# Editing a nanobody against a HEPN domain protein

Let's begin with a tryptophan. It sits on a helix of our target, a HEPN domain-containing protein, with acidic residues and a phenylalanine for neighbours.

Here is the target: MANRYADWFRQAEADLRHARHALEDGDFEWSCFAAQQAAEKALKAVFQKLGMEAWGHTLTALIGNLPPDARPTPDLIDCARTLDKHYIPTRYPNSFDTGAPTDFYTRQDAEQAIRCAEALLEFCRRQIG

And here is our starting nanobody: DVQLVESGGGLVQPGGSLRLSCAASESTFSKYLMAWYRQGPGEQRELVAVISSKGNKFYADSVKGRFTISRDNAKNMVYLLMSNLRPEDTAVYYCNRIRADPWGQGTQVTVSS

A model of the two together, with the target as the first chain:
């Protein structure tokens, strides 16, 4: 059977590359989406490595369910919160009609999202060894 | 007032194909990330595919290589071409903007022999 945590992490790295390409193309909303997906898959890889179920639909929830010896730094928690702003619901629609102000993404938003995803992937890489 | 109407579902045998359609009523539709979600019996609603206004695409791993999302901004349409369908693809499929409320009725896809 293929090692699922390595597959998850490889996919996370691919999503991060997609986020960088989207930044270059000026597709900032897509860049933020891809960065969040990269971080989510990297965290799922850690849960698979640890033999644990990944509970929760946000990066902050996933990080919060890590065991004490994989405890994240405050900076990583802030990264997860930043990327969660771009989180796409997988269970239920949020209560917002996401009108014009929340639909407008900047280059700075995308750059920040990519930087956060890079930090989270590095953390996850250290966890899986 | 944006309305999203999903259609094209049905009963299909394993290995079959279906094309789902999503019609939107508002002309600003072309500016948004559009997505297909699905919810199987007793399951949480899950993201299936996303397409950006510029045509970038994302697929859940469970459907990658089998499903194709597309859009026609001039007609305010989003499509999901589903190929090589499996029983685990059985679900109600929903189209929506990312982070939007409310949801439509969805369209039922049933894969059974």
């Amino acid at each position: 059977m293929a090692n699922r945590y390595a597959d998850w992490f490889r996919q996370a790295e691919a999503d991060l590359r997609h986020a960088r390409h989207a930044l270059e193309d000026g597709d900032f909303e897509w860049s933020c989406f891809a960065a969040q997906q990269a971080a989510e898959k990297a965290l799922k890889a850690v849960f698979q490595k640890l033999g644990m179920e990944a509970w929760g639909h946000t990066l902050t929830a996933l990080i919060g369910n890590l065991p004490p010896d994989a405890r994240p730094t405050p900076d990583l928690i802030d990264c997860a919160r930043t990327l969660d702003k771009h989180y796409i619901p997988t269970r239920y629609p949020n209560s917002f009609d996401t009108g014009a102000p929340t639909d407008f993404y900047t280059r700075q938003d995308a750059e920040q999202a990519i930087r956060c995803a890079e930090a989270l992937l590095e953390f996850c890489r250290r966890q899986i060894g | 007032d944006v309305q999203l109407v999903e259609s094209g579902g049905g009963l299909v045998q394993p290995g079959g194909s279906l094309r789902l359609s999503c019609a939107a009523s508002e002309s600003t539709f072309s500016k948004y990330l559009m997505a297909w979600y699905r919810q199987g019996p007793g399951e949480q609603r899950e993201l299936v595919a996303v397409i950006s206004s510029k045509g970038n695409k994302f697929y859940a791993d469970s459907v990658k290589g089998r499903f194709t999302i597309s859009r026609d901004n001039a007609k305010n349409m989003v499509y999901l071409l589903m190929s090589n369908l499996r029983p685990e693809d059985t679900a109600v499929y929903y189209c929506n903007r990312i982070r939007a409320d409310p949801w439509g009725q969805g369209t039922q896809v049933t894969v059974s022999s």

Every structure and outcome is a computational prediction, untested by experiment. Numbering is sequential along each chain, with no antibody scheme.

That tryptophan is the target's W30, and the nanobody starts with L33, V50, S52, N56 and F58 around it. Edits are always in the binder, and we compare each variant with the template, our best design so far.

## N56→R/D101→S

Of the starting design and this variant, the better predicted binder is the variant. In CDR2, N56 only rests on the target's W30. Arginine keeps that contact, reaches A22 and forms salt bridges with D25 and D27, a plausible source of the gain. But S101 in CDR3, grazing the target's D97 and T98, may contribute too. We carry both forward.

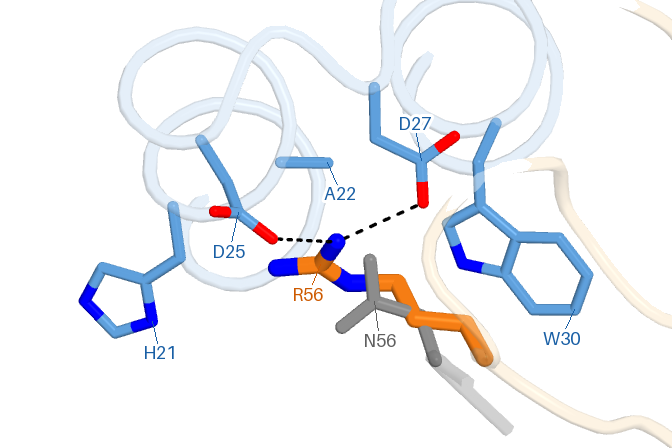
N56→R, with the old side chain gray, the new one orange, and the target's A22, D25, D27 and W30 blue. In every panel, a dashed line is a polar contact in that particular model; the text counts only contacts that most of the models share.

## R97→H/A100→G

This variant is expected to lose affinity. In CDR3, R97 pairs with the target's E29 and hydrogen-bonds to the T102 backbone, while A100 brushes T98. Neither replacement holds a steady contact, and the pose moves. Histidine, shorter and mostly neutral, probably cannot stand in for arginine.

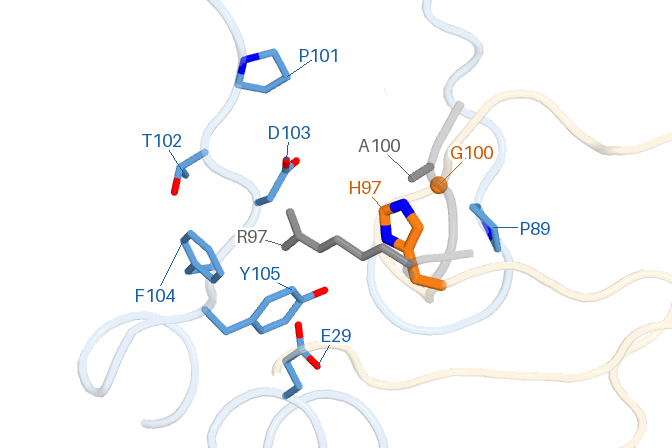
R97→H/A100→G near the target's E29, T102 and D103.

## S52→G/S101→D

Predicted binding holds about steady. Glycine in CDR2 gives up serine's hydrogen bond to the target's D27 and most of its W30 contact, while D101 grazes P89. The binder resettles, and new contacts, including its I98 against the target's F33, may compensate. We keep the template.

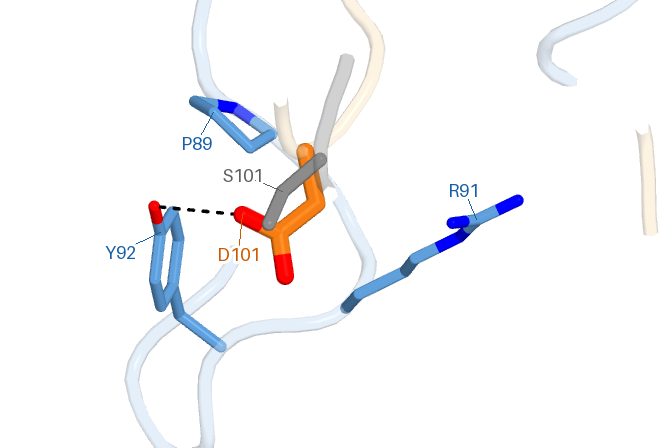
S101→D near the target's P89, R91 and Y92, with the old binder laid onto the new pose.

## Y32→F/K57→T

Between template and variant, the prediction favors the variant. In CDR1, Y32 only skims the target's E29 and D103; without the hydroxyl, the ring settles against F104, plausibly a better hydrophobic match. Position 57 in CDR2 grazes W30 either way. We cannot split the credit, and both edits join the template.

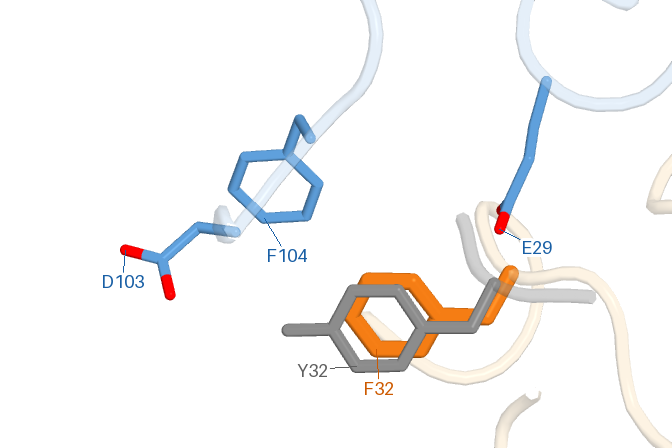
Y32→F beside the target's E29, D103 and F104.

## L33→M/R99→W

We expect this variant to lose affinity. Methionine in CDR1 preserves leucine's contacts with the target's E29 and W30. In CDR3, tryptophan lies against H86, Y87, I88 and Y105, but sacrifices arginine's salt bridge to E29 and hydrogen bond to Y105. The added packing may not repay those losses, even with the binder's R97 taking over E29.

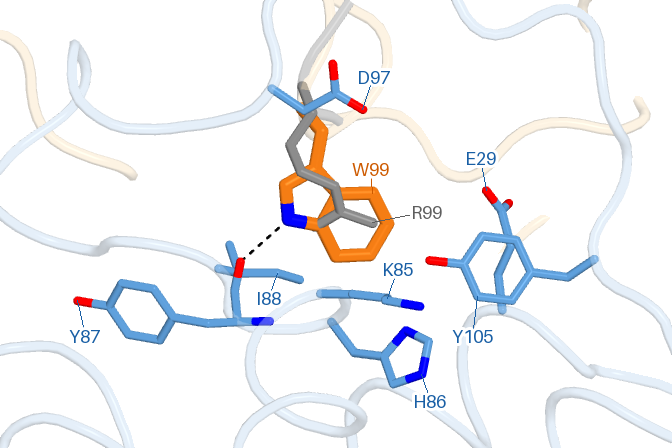
R99→W among the target's E29, H86, Y87, I88 and Y105.

## L33→F/S53→E

Modelled binding deteriorates. The binder's F33 still meets the target's E29 and W30 but loses the backbone hydrogen bond to E29. In CDR2, E53 abandons serine's bond to D27, perhaps repelled, and touches T102. The pose shifts, pulling the binder's K31 and F32 off F104.

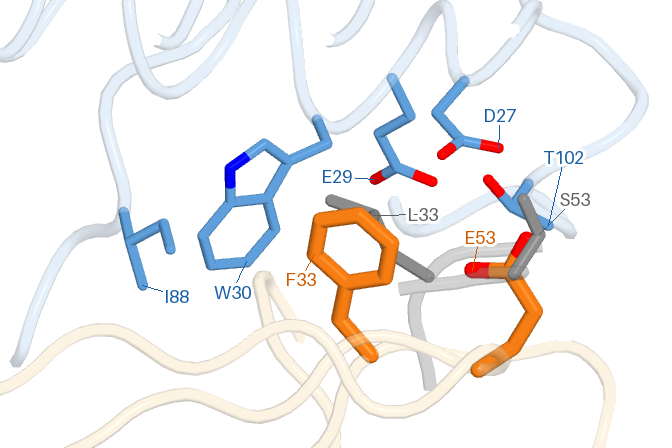
L33→F/S53→E with the target's D27, E29, W30 and T102.

## L33→E/R97→Y

The template is by far the better predicted binder. E33 puts a negative charge beside the target's E29, a likely repulsion. Y97 retains contact with P101 but loses arginine's hydrogen bond, in this template, to the D103 backbone. The binder moves, and its framework residues R45 and L47 lose their backbone bonds to the target's Y92 and T90.

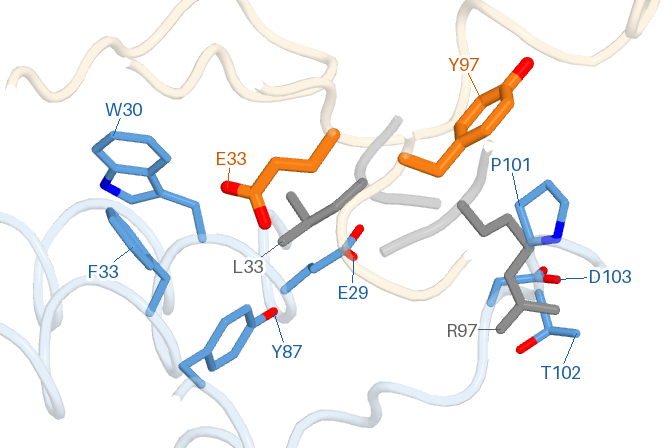
L33→E/R97→Y near the target's E29, W30, P101 and D103.

## S53→N

This variant is predicted to lose affinity. Serine hydrogen-bonds to the target's D27, whereas asparagine hardly reaches it. With just one edit, we can infer that polarity alone is insufficient: the small hydroxyl seems to have the geometry this aspartate needs.

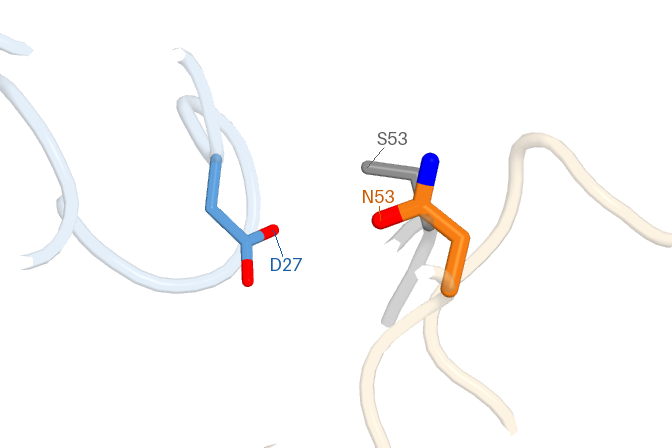
S53→N beside the target's D27.

## R56→F/S101→R

Computed binding deteriorates sharply. Phenylalanine still covers the target's A22 and W30 but cannot form salt bridges with D25 and D27. R101 turns serine's hydrogen bond with the target's D97 into a salt bridge, which apparently cannot make up the loss, or carries its own cost.

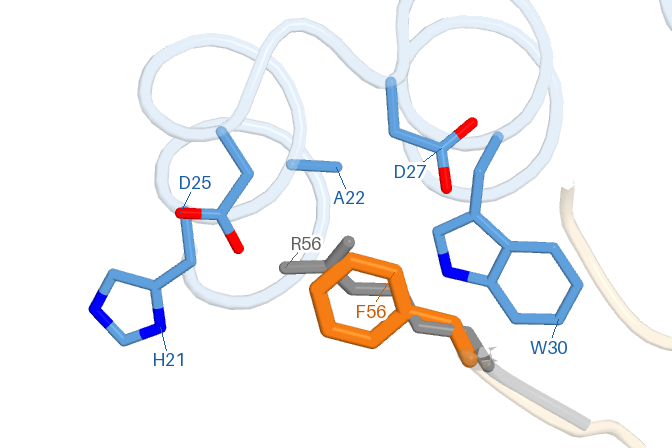
R56→F among the target's A22, D25, D27 and W30.

## T57→I

Of the two, the template is the better predicted binder. Threonine and isoleucine both just graze the target's W30, so the contacts don't explain this result.

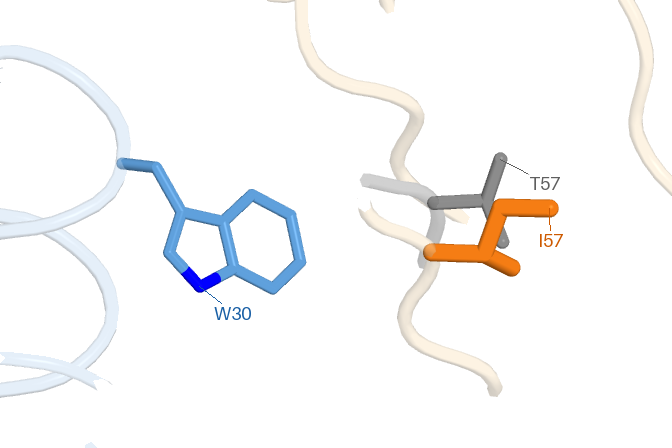
T57→I near the target's W30.

## R56→Y/T57→L

This variant is expected to lose affinity. Tyrosine keeps the packing and hydrogen-bonds to the target's D25, but both salt bridges go, as does the bond from the binder's S53 to D27. L57 still only skims W30. The missing charge is a likely cause, though leucine may share the blame.

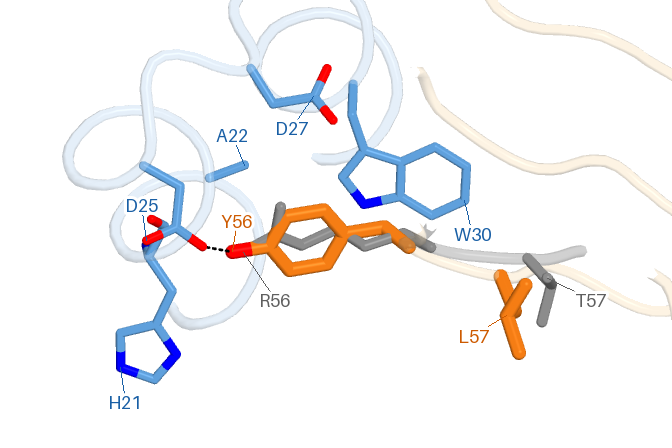
R56→Y/T57→L with the target's A22, D25, D27 and W30.

## T28→F/T57→I

Predicted binding deteriorates greatly. In CDR1, threonine rests on the target's F104, while the bulkier phenylalanine finds no steady partner. I57, already unfavorable alone, still grazes W30. The pose changes, and the framework's backbone bonds to the target's T90 and Y92 disappear.

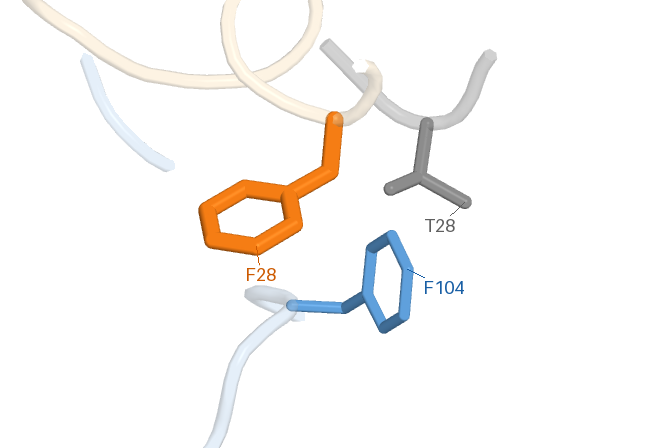
T28→F near the target's F104.

## K54→N/S101→A

The prediction strongly favors the template. In CDR2, lysine lies against the target's acidic D27, which neutral asparagine scarcely touches. Alanine lacks the hydroxyl that bonds to the target's D97 and only brushes F96. Either loss might drive the shift in pose, which separates the binder's K31 and F32 from F104.

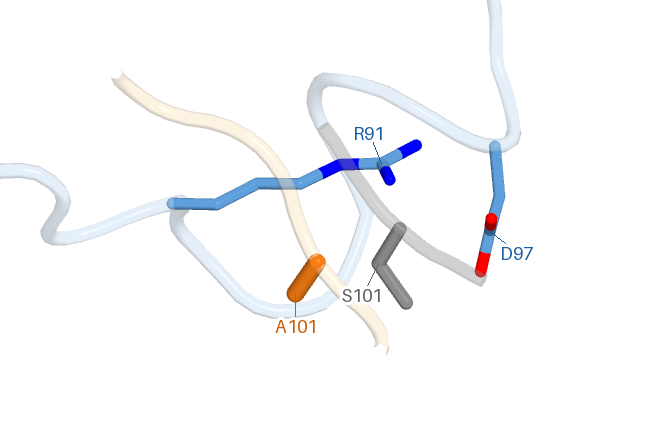
S101→A near the target's R91 and D97.

## K31→I/T57→R

We expect a large loss of affinity. In CDR1, isoleucine contacts the target's F104 as lysine does, and R57 only brushes W30. Yet the binder's F32 leaves F104, and the framework loses its backbone bonds to T90 and Y92. The damage appears to be indirect.

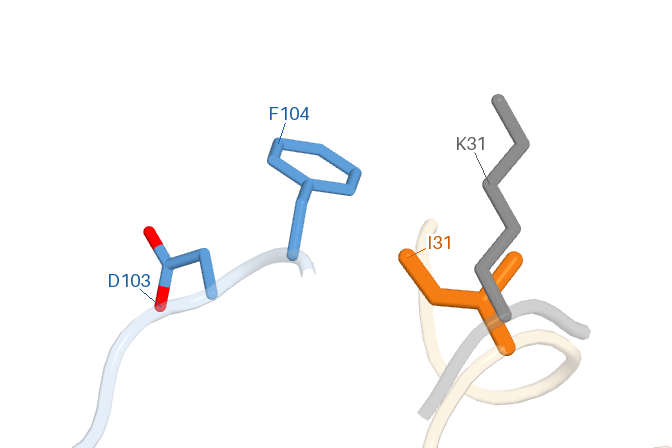
K31→I beside the target's D103 and F104.

## K31→N/T57→F

Modelled binding falls steeply. Asparagine leaves the target's F104 and merely skims E29, while F57 gains nothing on W30. The binder's F32 again loses F104, suggesting that K31 helps seat its neighbour, although position 57 changes in both cases.

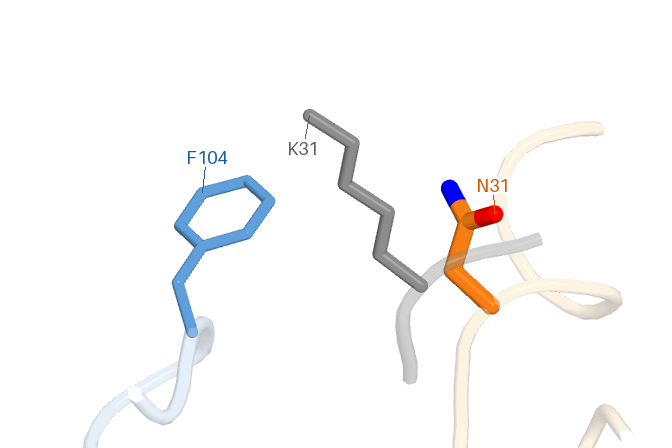
K31→N near the target's F104.

## F32→L/S53→N

The better predicted binder is the template. Leucine loses the ring's contact with the target's F104 and only brushes E29 and D103. N53 again forfeits the bond to D27. Since that edit is unfavorable alone, leucine's own cost is uncertain.

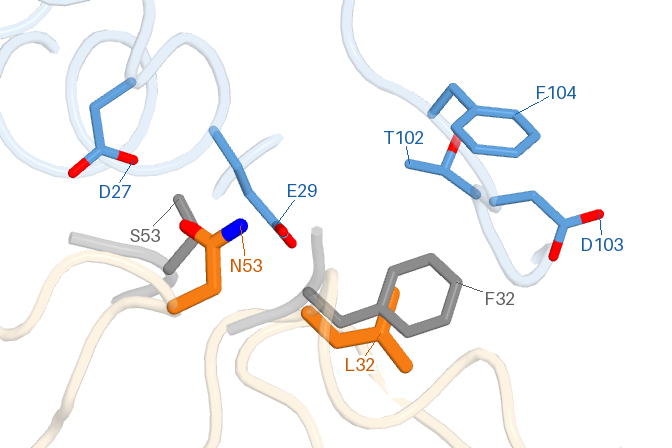
F32→L/S53→N with the target's D27, E29, D103 and F104.

## V50→I

This variant is predicted to gain affinity. In CDR2, the template's valine hardly touches the target's W30. Isoleucine, one carbon larger, reaches the target's F33 and I88, probably filling a hydrophobic gap. This edit earns the credit alone, and we carry it forward.

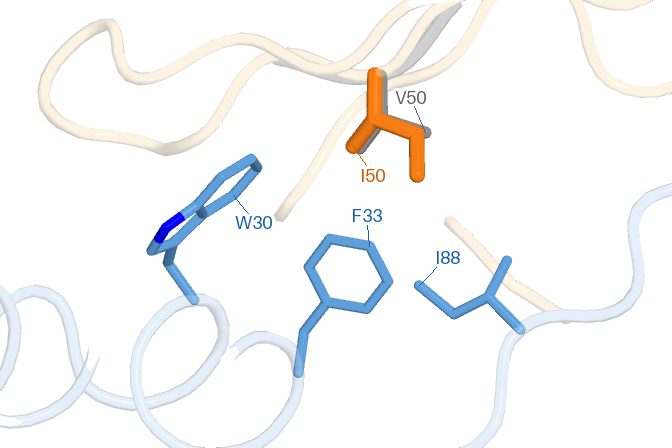
V50→I among the target's W30, F33 and I88.

## R56→L/T57→K

Computed binding deteriorates. Leucine retains only the target's W30, giving up A22 and the salt bridges to D25 and D27. K57 just grazes W30, so its charge seems poorly placed to substitute.

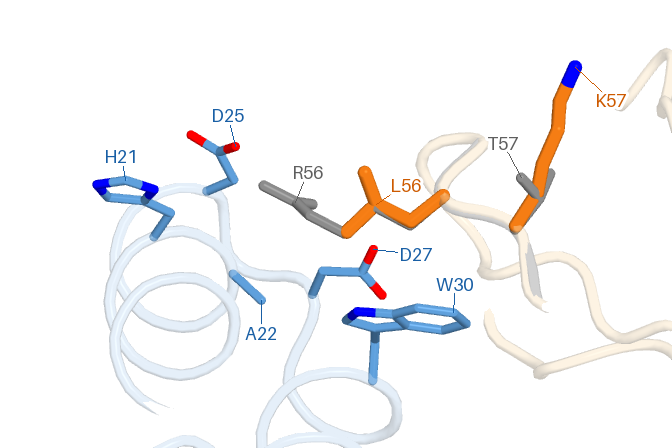
R56→L/T57→K with the target's A22, D25, D27 and W30.

## What this target wants

Our best design carries Y32→F/V50→I/N56→R/K57→T/D101→S. It is predicted to bind far better than the start, with a confidently modelled interface.

Here is its sequence: DVQLVESGGGLVQPGGSLRLSCAASESTFSKFLMAWYRQGPGEQRELVAIISSKGRTFYADSVKGRFTISRDNAKNMVYLLMSNLRPEDTAVYYCNRIRASPWGQGTQVTVSS

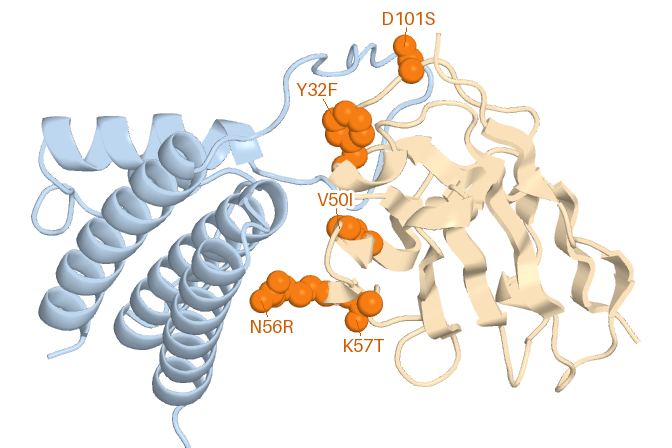
The final complex, with the target pale blue, the binder pale orange, and side chains that differ from the start as orange spheres.

So what do the predictions favor? At the target's acidic D25 and D27, they favor positive charge and small hydroxyls: the binder's R56, K54 and S53, with S52 seemingly more negotiable. On the target's W30, F33 and I88, they favor hydrophobic cover from the binder's L33, I50, F58 and I98. Against the target's F104, they favor an aromatic F32 supported by T28 and K31.

They also favor keeping the binder's R97 and R99 along the target's loops, and threonine at 57, for reasons the contacts leave open. The framework matters to this pose too: R45 and L47 bond backbone to backbone with the target's Y92 and T90, and E46 pairs with R91.

Finally, the predictions argue against acidic side chains facing the target's D27 or E29, against trading the interface arginines for neutral bulk, and against edits that loosen the hold on F104 or the T90–Y92 loop.